User: The target is a ChrR-like cupin domain-containing protein from Pseudomonadota.

Target sequence: MHSKLICAAALMSAAMLAQAAEPPVVALTPTQMKWSSQGGLALPGMEQALLIGAPDKPGPYTIRLKFPAGFKLAPHTHTDSREITILSGSWYTGYGEKTDPAALKKLPAGSFYTEPAGVPHYVEVREPTIIQVSGTGPSGRKFVDPAVEK

Starting binder: MEPSLEEMLEDARYLQQFALYLRDMAKDVKKAKEAGDEKRFELLKKSLREQMEKFLQHVEQFVEKFFA

Predicted starting complex, target first:
């Protein structure tokens, strides 16, 4: 009885490990984006469209984020390393624990940059901007100044 | 399914965050005007109007969710 239960549990575990999930087949045009103010790491003014996975779930994700002119994001970190492509508009960003307007680098459409896990960065959006972000969830966001979250 | 009081507090906190965001945008509109940056003033004013309209939608959704 005891050995049969252990063997059955092991077989079920091995069977689940042997069944790799199929990769998603995804091909989306810009008009097929489903924009939402909810989900992921939502903030007032930010919208998100999910392409692959979700940032709040385990596993690889690819999302698009849309920001209005005038959006700002104080210094913060993510729990995962993220890769960012600027699709439209321009993205002003810098690394560090304090926003330094003189250190902001303008990244126009077509630009690429990284947000390594645990590395503080900050953002200013000066015109309507869309970015694409890839990472491995869960993607936690933590502001350097915890009062910003309150 | 009835929404909880915890959800009500959470959604009210989101409205507070949105209002603070709108105030900061309004400060930037004022700064652009004072700097004589007319192109930026008009862009930020348009953006603020659009964000105010989204805020109104969130307020309406709150009323519908908790007071319908």
């Amino acid at each position: 009885m005891h050995s049969k239960l252990i063997c059955a549990a092991a077989l079920m575990s091995a069977a689940m490990l042997a069944q790799a999930a199929e990769p998603p087949v995804v091909a989306l045009t810009p008009t097929q984006m489903k924009w939402s103010s909810q989900g992921g790491l939502a903030l007032p003014g930010m919208e998100q469209a999910l392409l692959i996975g979700a940032p709040d779930k385990p596993g690889p994700y690819t999302i698009r984020l849309k920001f209005p002119a005038g959006f700002k994001l104080a210094p913060h970190t993510h729990t995962d390393s993220r890769e960012i492509t600027i699709l439209s508009g321009s993205w002003y960003t810098g690394y560090g624990e304090k926003t330094d307007p003189a250190a902001l680098k303008k990244l126009p459409a077509g630009s690429f940059y990284t947000e390594p896990a645990g590395v503080p960065h900050y953002v200013e959006v000066r015109e309507p901007t869309i970015i694409q972000v890839s990472g491995t969830g869960p993607s936690g966001r933590k502001f350097v100044d915890p009062a910003v979250e309150k | 399914m009835e929404p909880s009081l915890e959800e009500m507090l959470e959604d009210a906190r989101y409205l507070q965050q949105f209002a603070l965001y709108l105030r900061d945008m309004a400060k930037d509109v004022k700064k652009a005007k004072e700097a004589g940056d007319e192109k930026r003033f008009e862009l930020l004013k348009k953006s603020l109007r659009e964000q105010m309209e989204k805020f109104l939608q969130h307020v309406e959704q709150f009323v519908e969710k908790f007071f319908a």

Reply: All structures and binding effects here are computed, not measured.

User: The first variant is Arg13Asp + Tyr21Thr, in the binder's first helix. Arg13 grazes target Glu149 and Lys150, while Tyr21 rests on target Pro44, Gly45 and Phe71. What happens?

Reply: It is predicted to bind far more weakly, with no reliable placement on the target. Threonine probably cannot replace the ring's broad surface, though the charge reversal may also contribute.

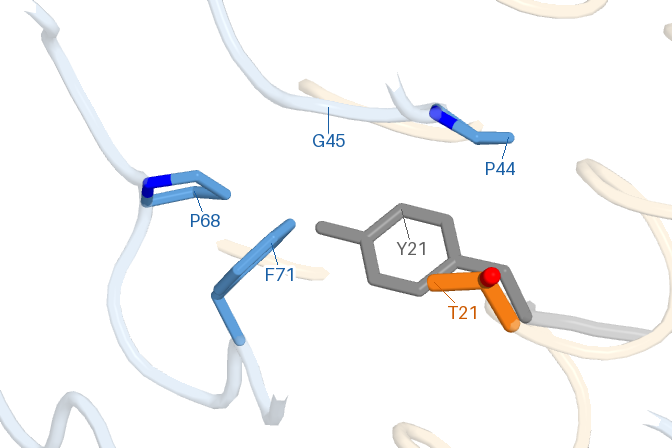
Tyr21Thr near target Pro44, Gly45, Pro68 and Phe71, with the old side chain gray, the new one orange and target residues blue. Here and below, any dashes link polar atoms that lie close in one sampled model; the text follows the consensus of the predictions, so the two can differ.

User: What about Tyr14His, in the same helix? Tyr14 lies against target Pro44.

Reply: That is a predicted loss. His14 makes no lasting contact, perhaps because its smaller, polar ring suits proline's nonpolar surface poorly.

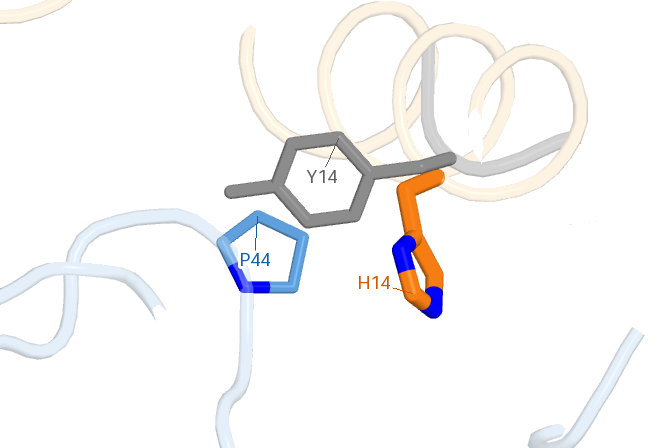
Tyr14His beside target Pro44.

User: And Tyr14Phe, at that same Pro44 contact?

Reply: It is predicted to bind more tightly and becomes the baseline. Phe14 covers target Ala42, Leu43 and Pro44. Without the hydroxyl, the ring likely settles more easily against this hydrophobic loop.

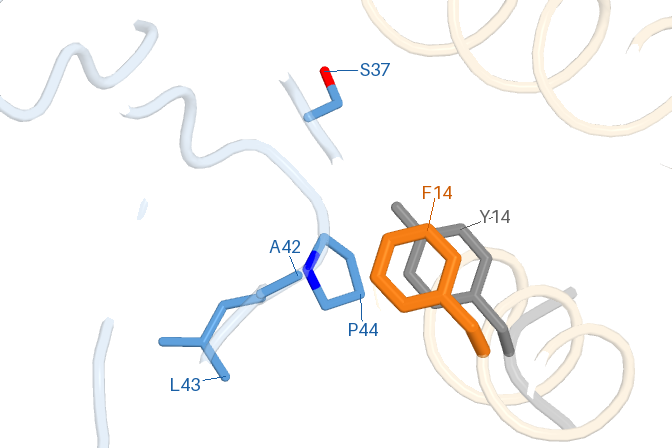
Tyr14Phe with target Ser37, Ala42, Leu43 and Pro44.

User: Next is Tyr21Ile + Asp28Gln + Lys54Tyr + His58Gln. Tyr21 covers target Pro44, Gly45 and Phe71. Asp28 and second-helix Lys54 form salt bridges with target Lys72 and Glu47, and His58 brushes target Ser37.

Reply: The calculation strongly disfavors it and finds no dependable binding arrangement. A ring and both charge pairs disappear together, so no single edit can be blamed.

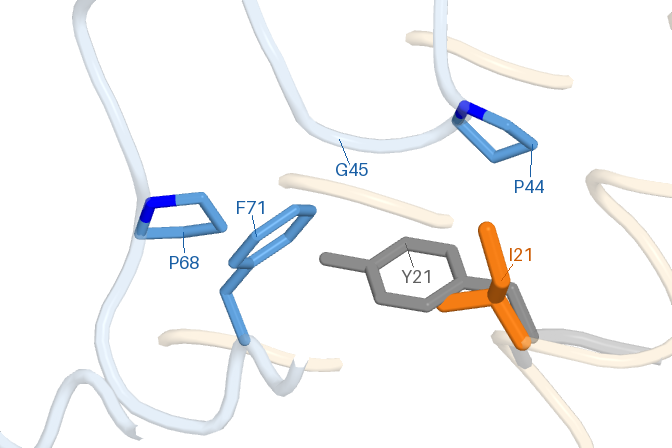
Tyr21Ile, overlaid on the baseline pose, with target Pro44, Gly45, Pro68 and Phe71.

User: How about Met25Arg + Lys54Asn? Met25 skims target Ala69 and Gly70, and Lys54 pairs with target Glu47.

Reply: The predicted loss is large, and the binder's placement is uncertain. Arginine may bring unwelcome charge near target Lys72, while asparagine cannot keep the salt bridge.

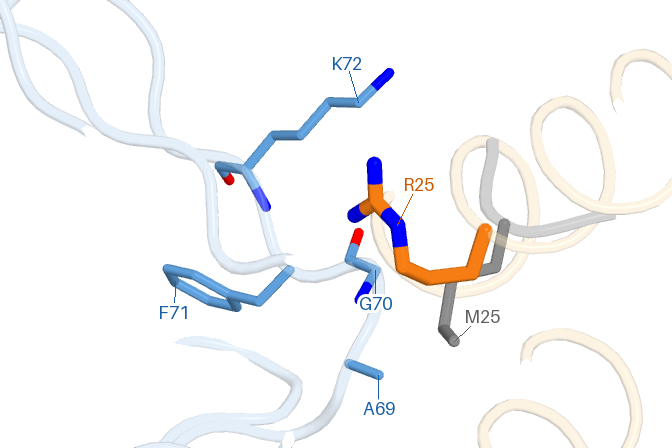
Met25Arg, overlaid on the baseline pose, with target Ala69, Gly70, Phe71 and Lys72.

User: What does Met25Ser do at that light contact with target Ala69 and Gly70?

Reply: It is predicted to bind worse. Ser25 has no stable contact, and binder Tyr21 leaves target Phe71, although binder Leu43 gains target Glu127. A larger nonpolar residue here may support the neighboring packing.

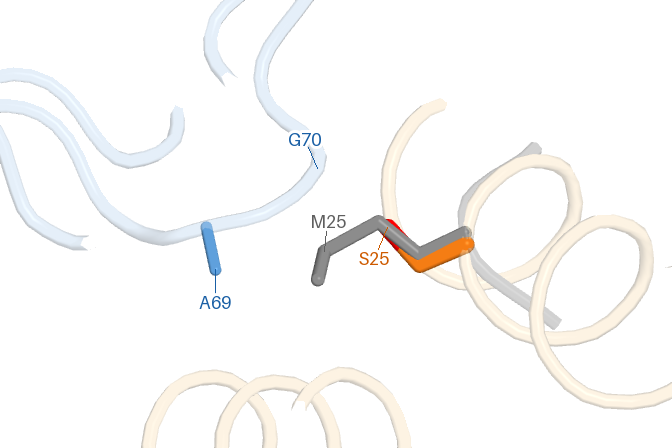
Met25Ser near target Ala69 and Gly70.

User: And Phe14Thr, where the ring covers target Ala42, Leu43 and Pro44?

Reply: Predicted binding is much weaker, with no trustworthy pose. Threonine is probably too short and polar to cover that loop.

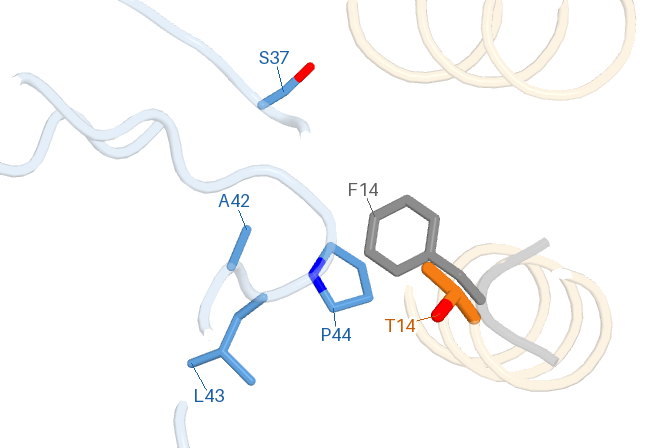
Phe14Thr with target Ser37, Ala42, Leu43 and Pro44.

User: Consider Asp28Glu + Arg40Met + Leu44Phe + His58Tyr. Asp28 pairs with target Lys72. On the second helix, Arg40 pairs with target Glu124 and leans on Arg126, Leu44 meets target Ala69, and His58 grazes target Ser37.

Reply: This variant is disfavored by the calculation. Glu28 keeps its salt bridge, Met40 retains only target Arg126, Phe44 spreads over target Ala69, Gly70 and Arg126, and Tyr58 hydrogen-bonds to target Ser37. However, binder Phe14 loses its hold on the target loop, which may outweigh the added contacts.

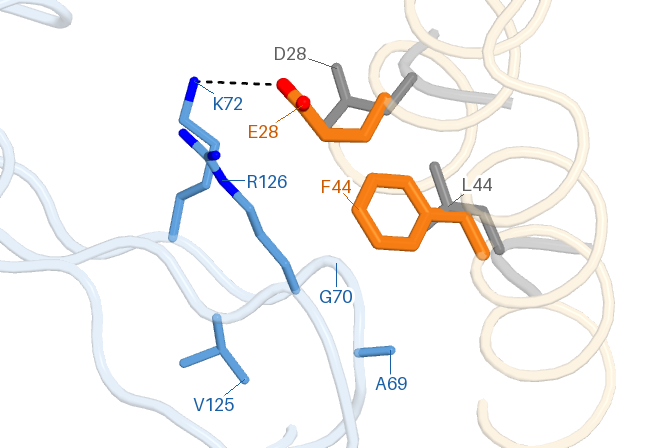
Leu44Phe and Asp28Glu with target Ala69, Gly70, Lys72, Val125 and Arg126.

User: What about Tyr21Phe + Leu43Ile? Tyr21 sits on target Pro44, Gly45 and Phe71, and binder Leu43 on target Ala69.

Reply: The pair gives a predicted gain and becomes the baseline. Phe21 keeps the same partners, while Ile43 only brushes target Ala69 and Arg126. Shedding the hydroxyl may suit this nonpolar patch, but neither edit is tested alone.

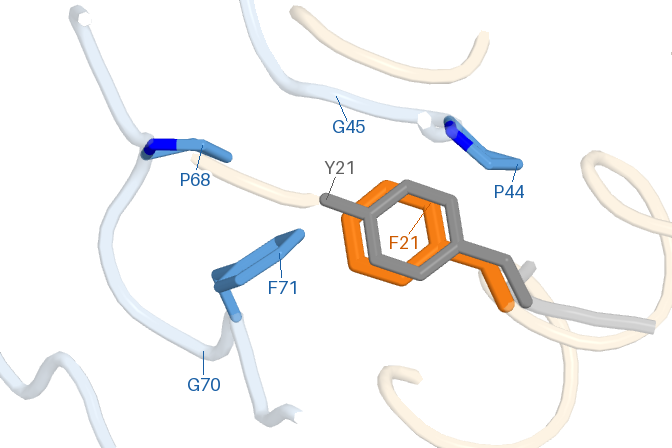
Tyr21Phe with target Pro44, Gly45, Pro68, Gly70 and Phe71.

User: Then Phe14Glu + Ser47Leu? Phe14 covers target Ala42, Leu43 and Pro44, and Ser47 nestles against target Ala69, hydrogen-bonding to its backbone.

Reply: It is predicted to bind far worse, without a well-defined pose. Plausibly, glutamate puts charge against a hydrophobic surface, while leucine removes a hydrogen bond and crowds a close approach.

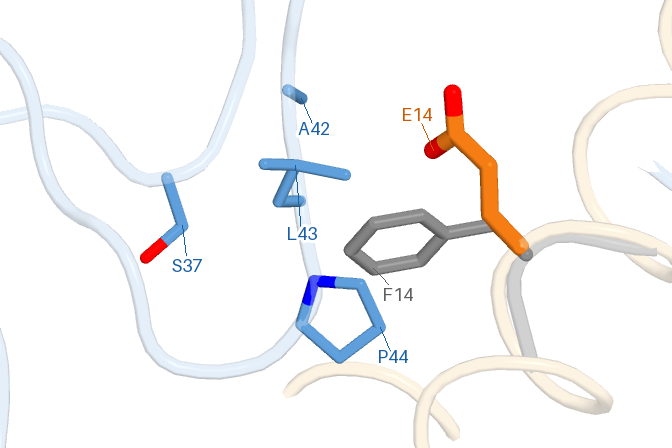
Phe14Glu, overlaid on the baseline pose, with target Ser37, Ala42, Leu43 and Pro44.

User: Take Phe14Leu + Phe21Leu + Arg40Tyr + Leu44Ala. Both rings flank target Pro44. Arg40 pairs with target Glu124 but sits near positively charged Arg126, and Leu44 meets target Ala69.

Reply: A large predicted loss follows. Leu14 and Ala44 make no persistent contact, Leu21 keeps only target Pro44, and Tyr40 leans on target Arg126. Binder Arg13 also loses a hydrogen bond to target Glu149's backbone. Hydrophobicity alone seems insufficient without enough size and the proper shape.

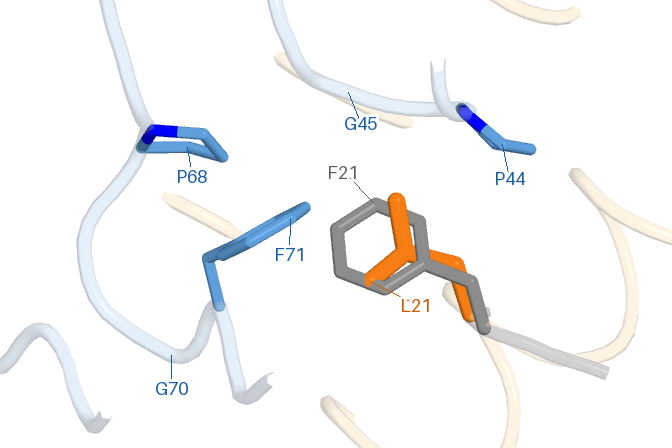
Phe21Leu with target Pro44, Gly45, Pro68, Gly70 and Phe71.

User: How does Gln16Met + Phe18Tyr + Met25Leu + Arg40Gln fare? Gln16 has no regular partner, Phe18 touches target Pro44, Met25 skims target Ala69 and Gly70, and Arg40 lies by target Glu124 and Arg126.

Reply: The calculation favors it, making it the baseline. Met16 grazes target Lys150, Tyr18 and Leu25 preserve the old contacts, and Gln40 hydrogen-bonds to target Arg126's backbone. Binder Phe21 trades target Gly45 and Phe71 for Pro68. Relieving repulsion from Arg126 may offset the lost salt bridge, though the edits' contributions cannot be separated.

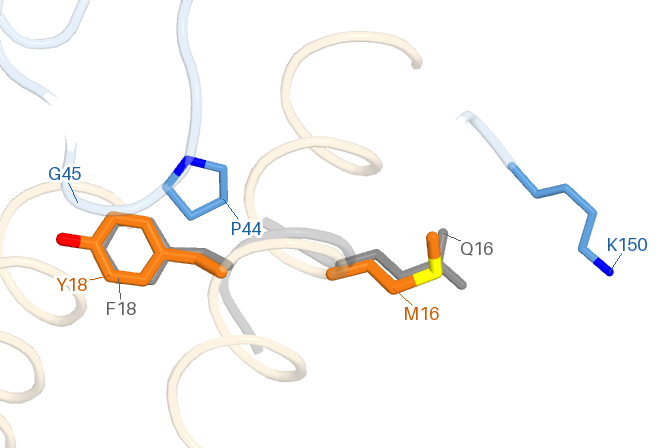
Phe18Tyr and Gln16Met with target Pro44, Gly45 and Lys150.

User: And Glu38Met? Second-helix Glu38 has no lasting target contact.

Reply: Predicted binding is essentially unchanged, so the baseline stays. Met38 also finds no partner, consistent with a position outside the interface.

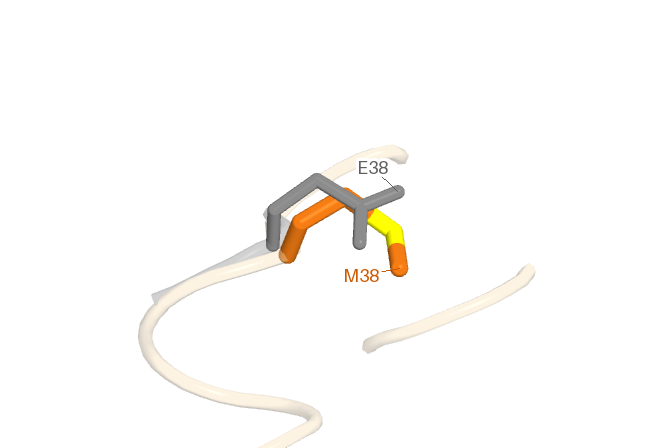
Glu38Met, with no target residue close enough to draw.

User: What about Phe14Ala + Gln17Asp + Gln51Asn + Lys54Leu? Phe14 covers target Ala42, Leu43 and Pro44, which Gln17 grazes. Gln51 rests on target Pro68, and Lys54 pairs with target Glu47.

Reply: It is predicted to bind much more weakly. Ala14 touches target Leu41 instead, Asp17 still grazes Pro44, Asn51 only skims target Gly45 and Pro68, and Leu54 has no steady partner. Reduced packing and the missing salt bridge probably add up.

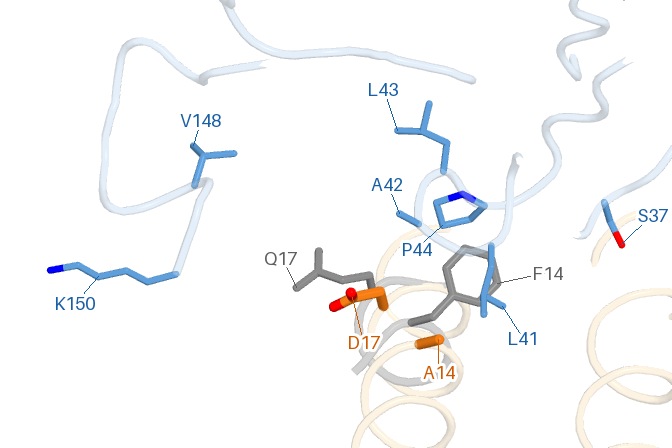
Phe14Ala and Gln17Asp with target Ser37, Leu41, Ala42, Leu43, Pro44, Val148 and Lys150.

User: And Tyr18Phe + Phe21Met? Both rings touch target Pro44, and Phe21 also reaches target Pro68.

Reply: The result is a predicted loss. Both new residues keep Pro44, but Met21 misses Pro68. A flexible chain may fill this space less well than a ring, although reverting position 18 could also matter.

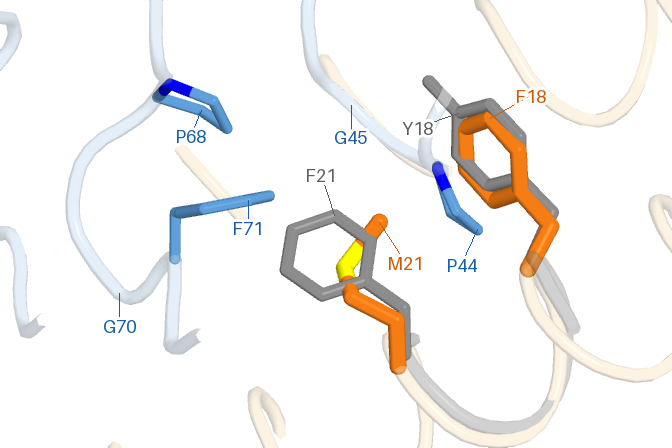
Phe21Met and Tyr18Phe with target Pro44, Gly45, Pro68, Gly70 and Phe71.

User: What of Gln17Phe + Tyr18Met? Gln17 brushes target Pro44, and Tyr18 lies against it.

Reply: This is strongly disfavored by the calculation. Phe17 meets target Lys150, Met18 keeps Pro44, and binder Phe21 regains target Phe71. These contacts do not explain the drop, though losing the ring at 18 may contribute.

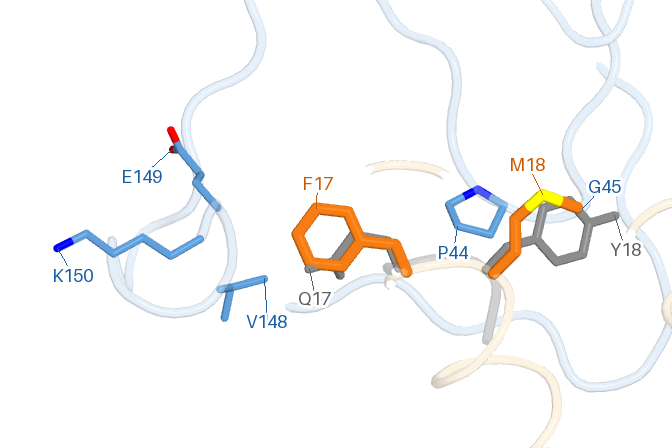
Gln17Phe and Tyr18Met with target Pro44, Gly45, Val148, Glu149 and Lys150.

User: Which design comes out best, and what does this target want?

Reply: The best carries Tyr14Phe + Gln16Met + Phe18Tyr + Tyr21Phe + Met25Leu + Arg40Gln + Leu43Ile. It is predicted to bind far better than the start, with a confidently modelled interface.

Final binder: MEPSLEEMLEDARFLMQYALFLRDLAKDVKKAKEAGDEKQFEILKKSLREQMEKFLQHVEQFVEKFFA

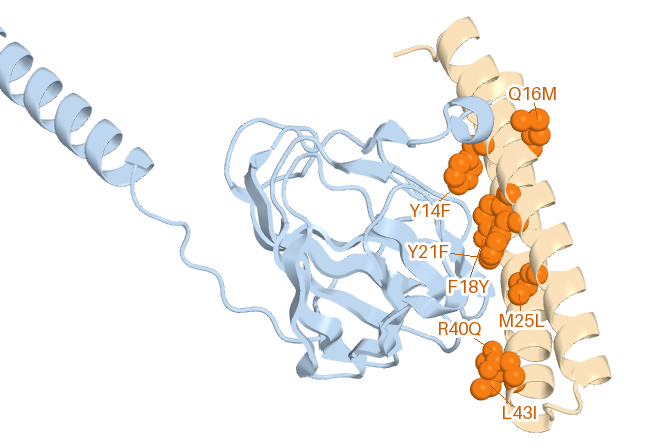
The final complex, with the target pale blue, the binder pale orange and side chains that differ from the start as orange spheres.

The predictions favor aromatic rings at binder positions 14, 18 and 21, gathered around target Pro44. Phenylalanine at 14 has the clearest support, while the preferences at 18 and 21 rest on combined edits. They also favor a sizable nonpolar residue at 25, near target Ala69 and Gly70.

The favored design sets Leu44 and the small, hydrogen-bonding Ser47 against target Ala69, and Gln51 against target Pro68. Neutral Gln40 and Arg13 hydrogen-bond to the backbones of target Arg126 and Glu149, while Asp28 and Lys54 complement target Lys72 and Glu47. These roles are not isolated by single edits.

The calculations argue against small or polar replacements at 14 and 25, giving up the aromatic rings and, less certainly, removing the charge at 54. They also disfavor gaining contacts elsewhere at the expense of Phe14's hold on the target's Pro44 loop.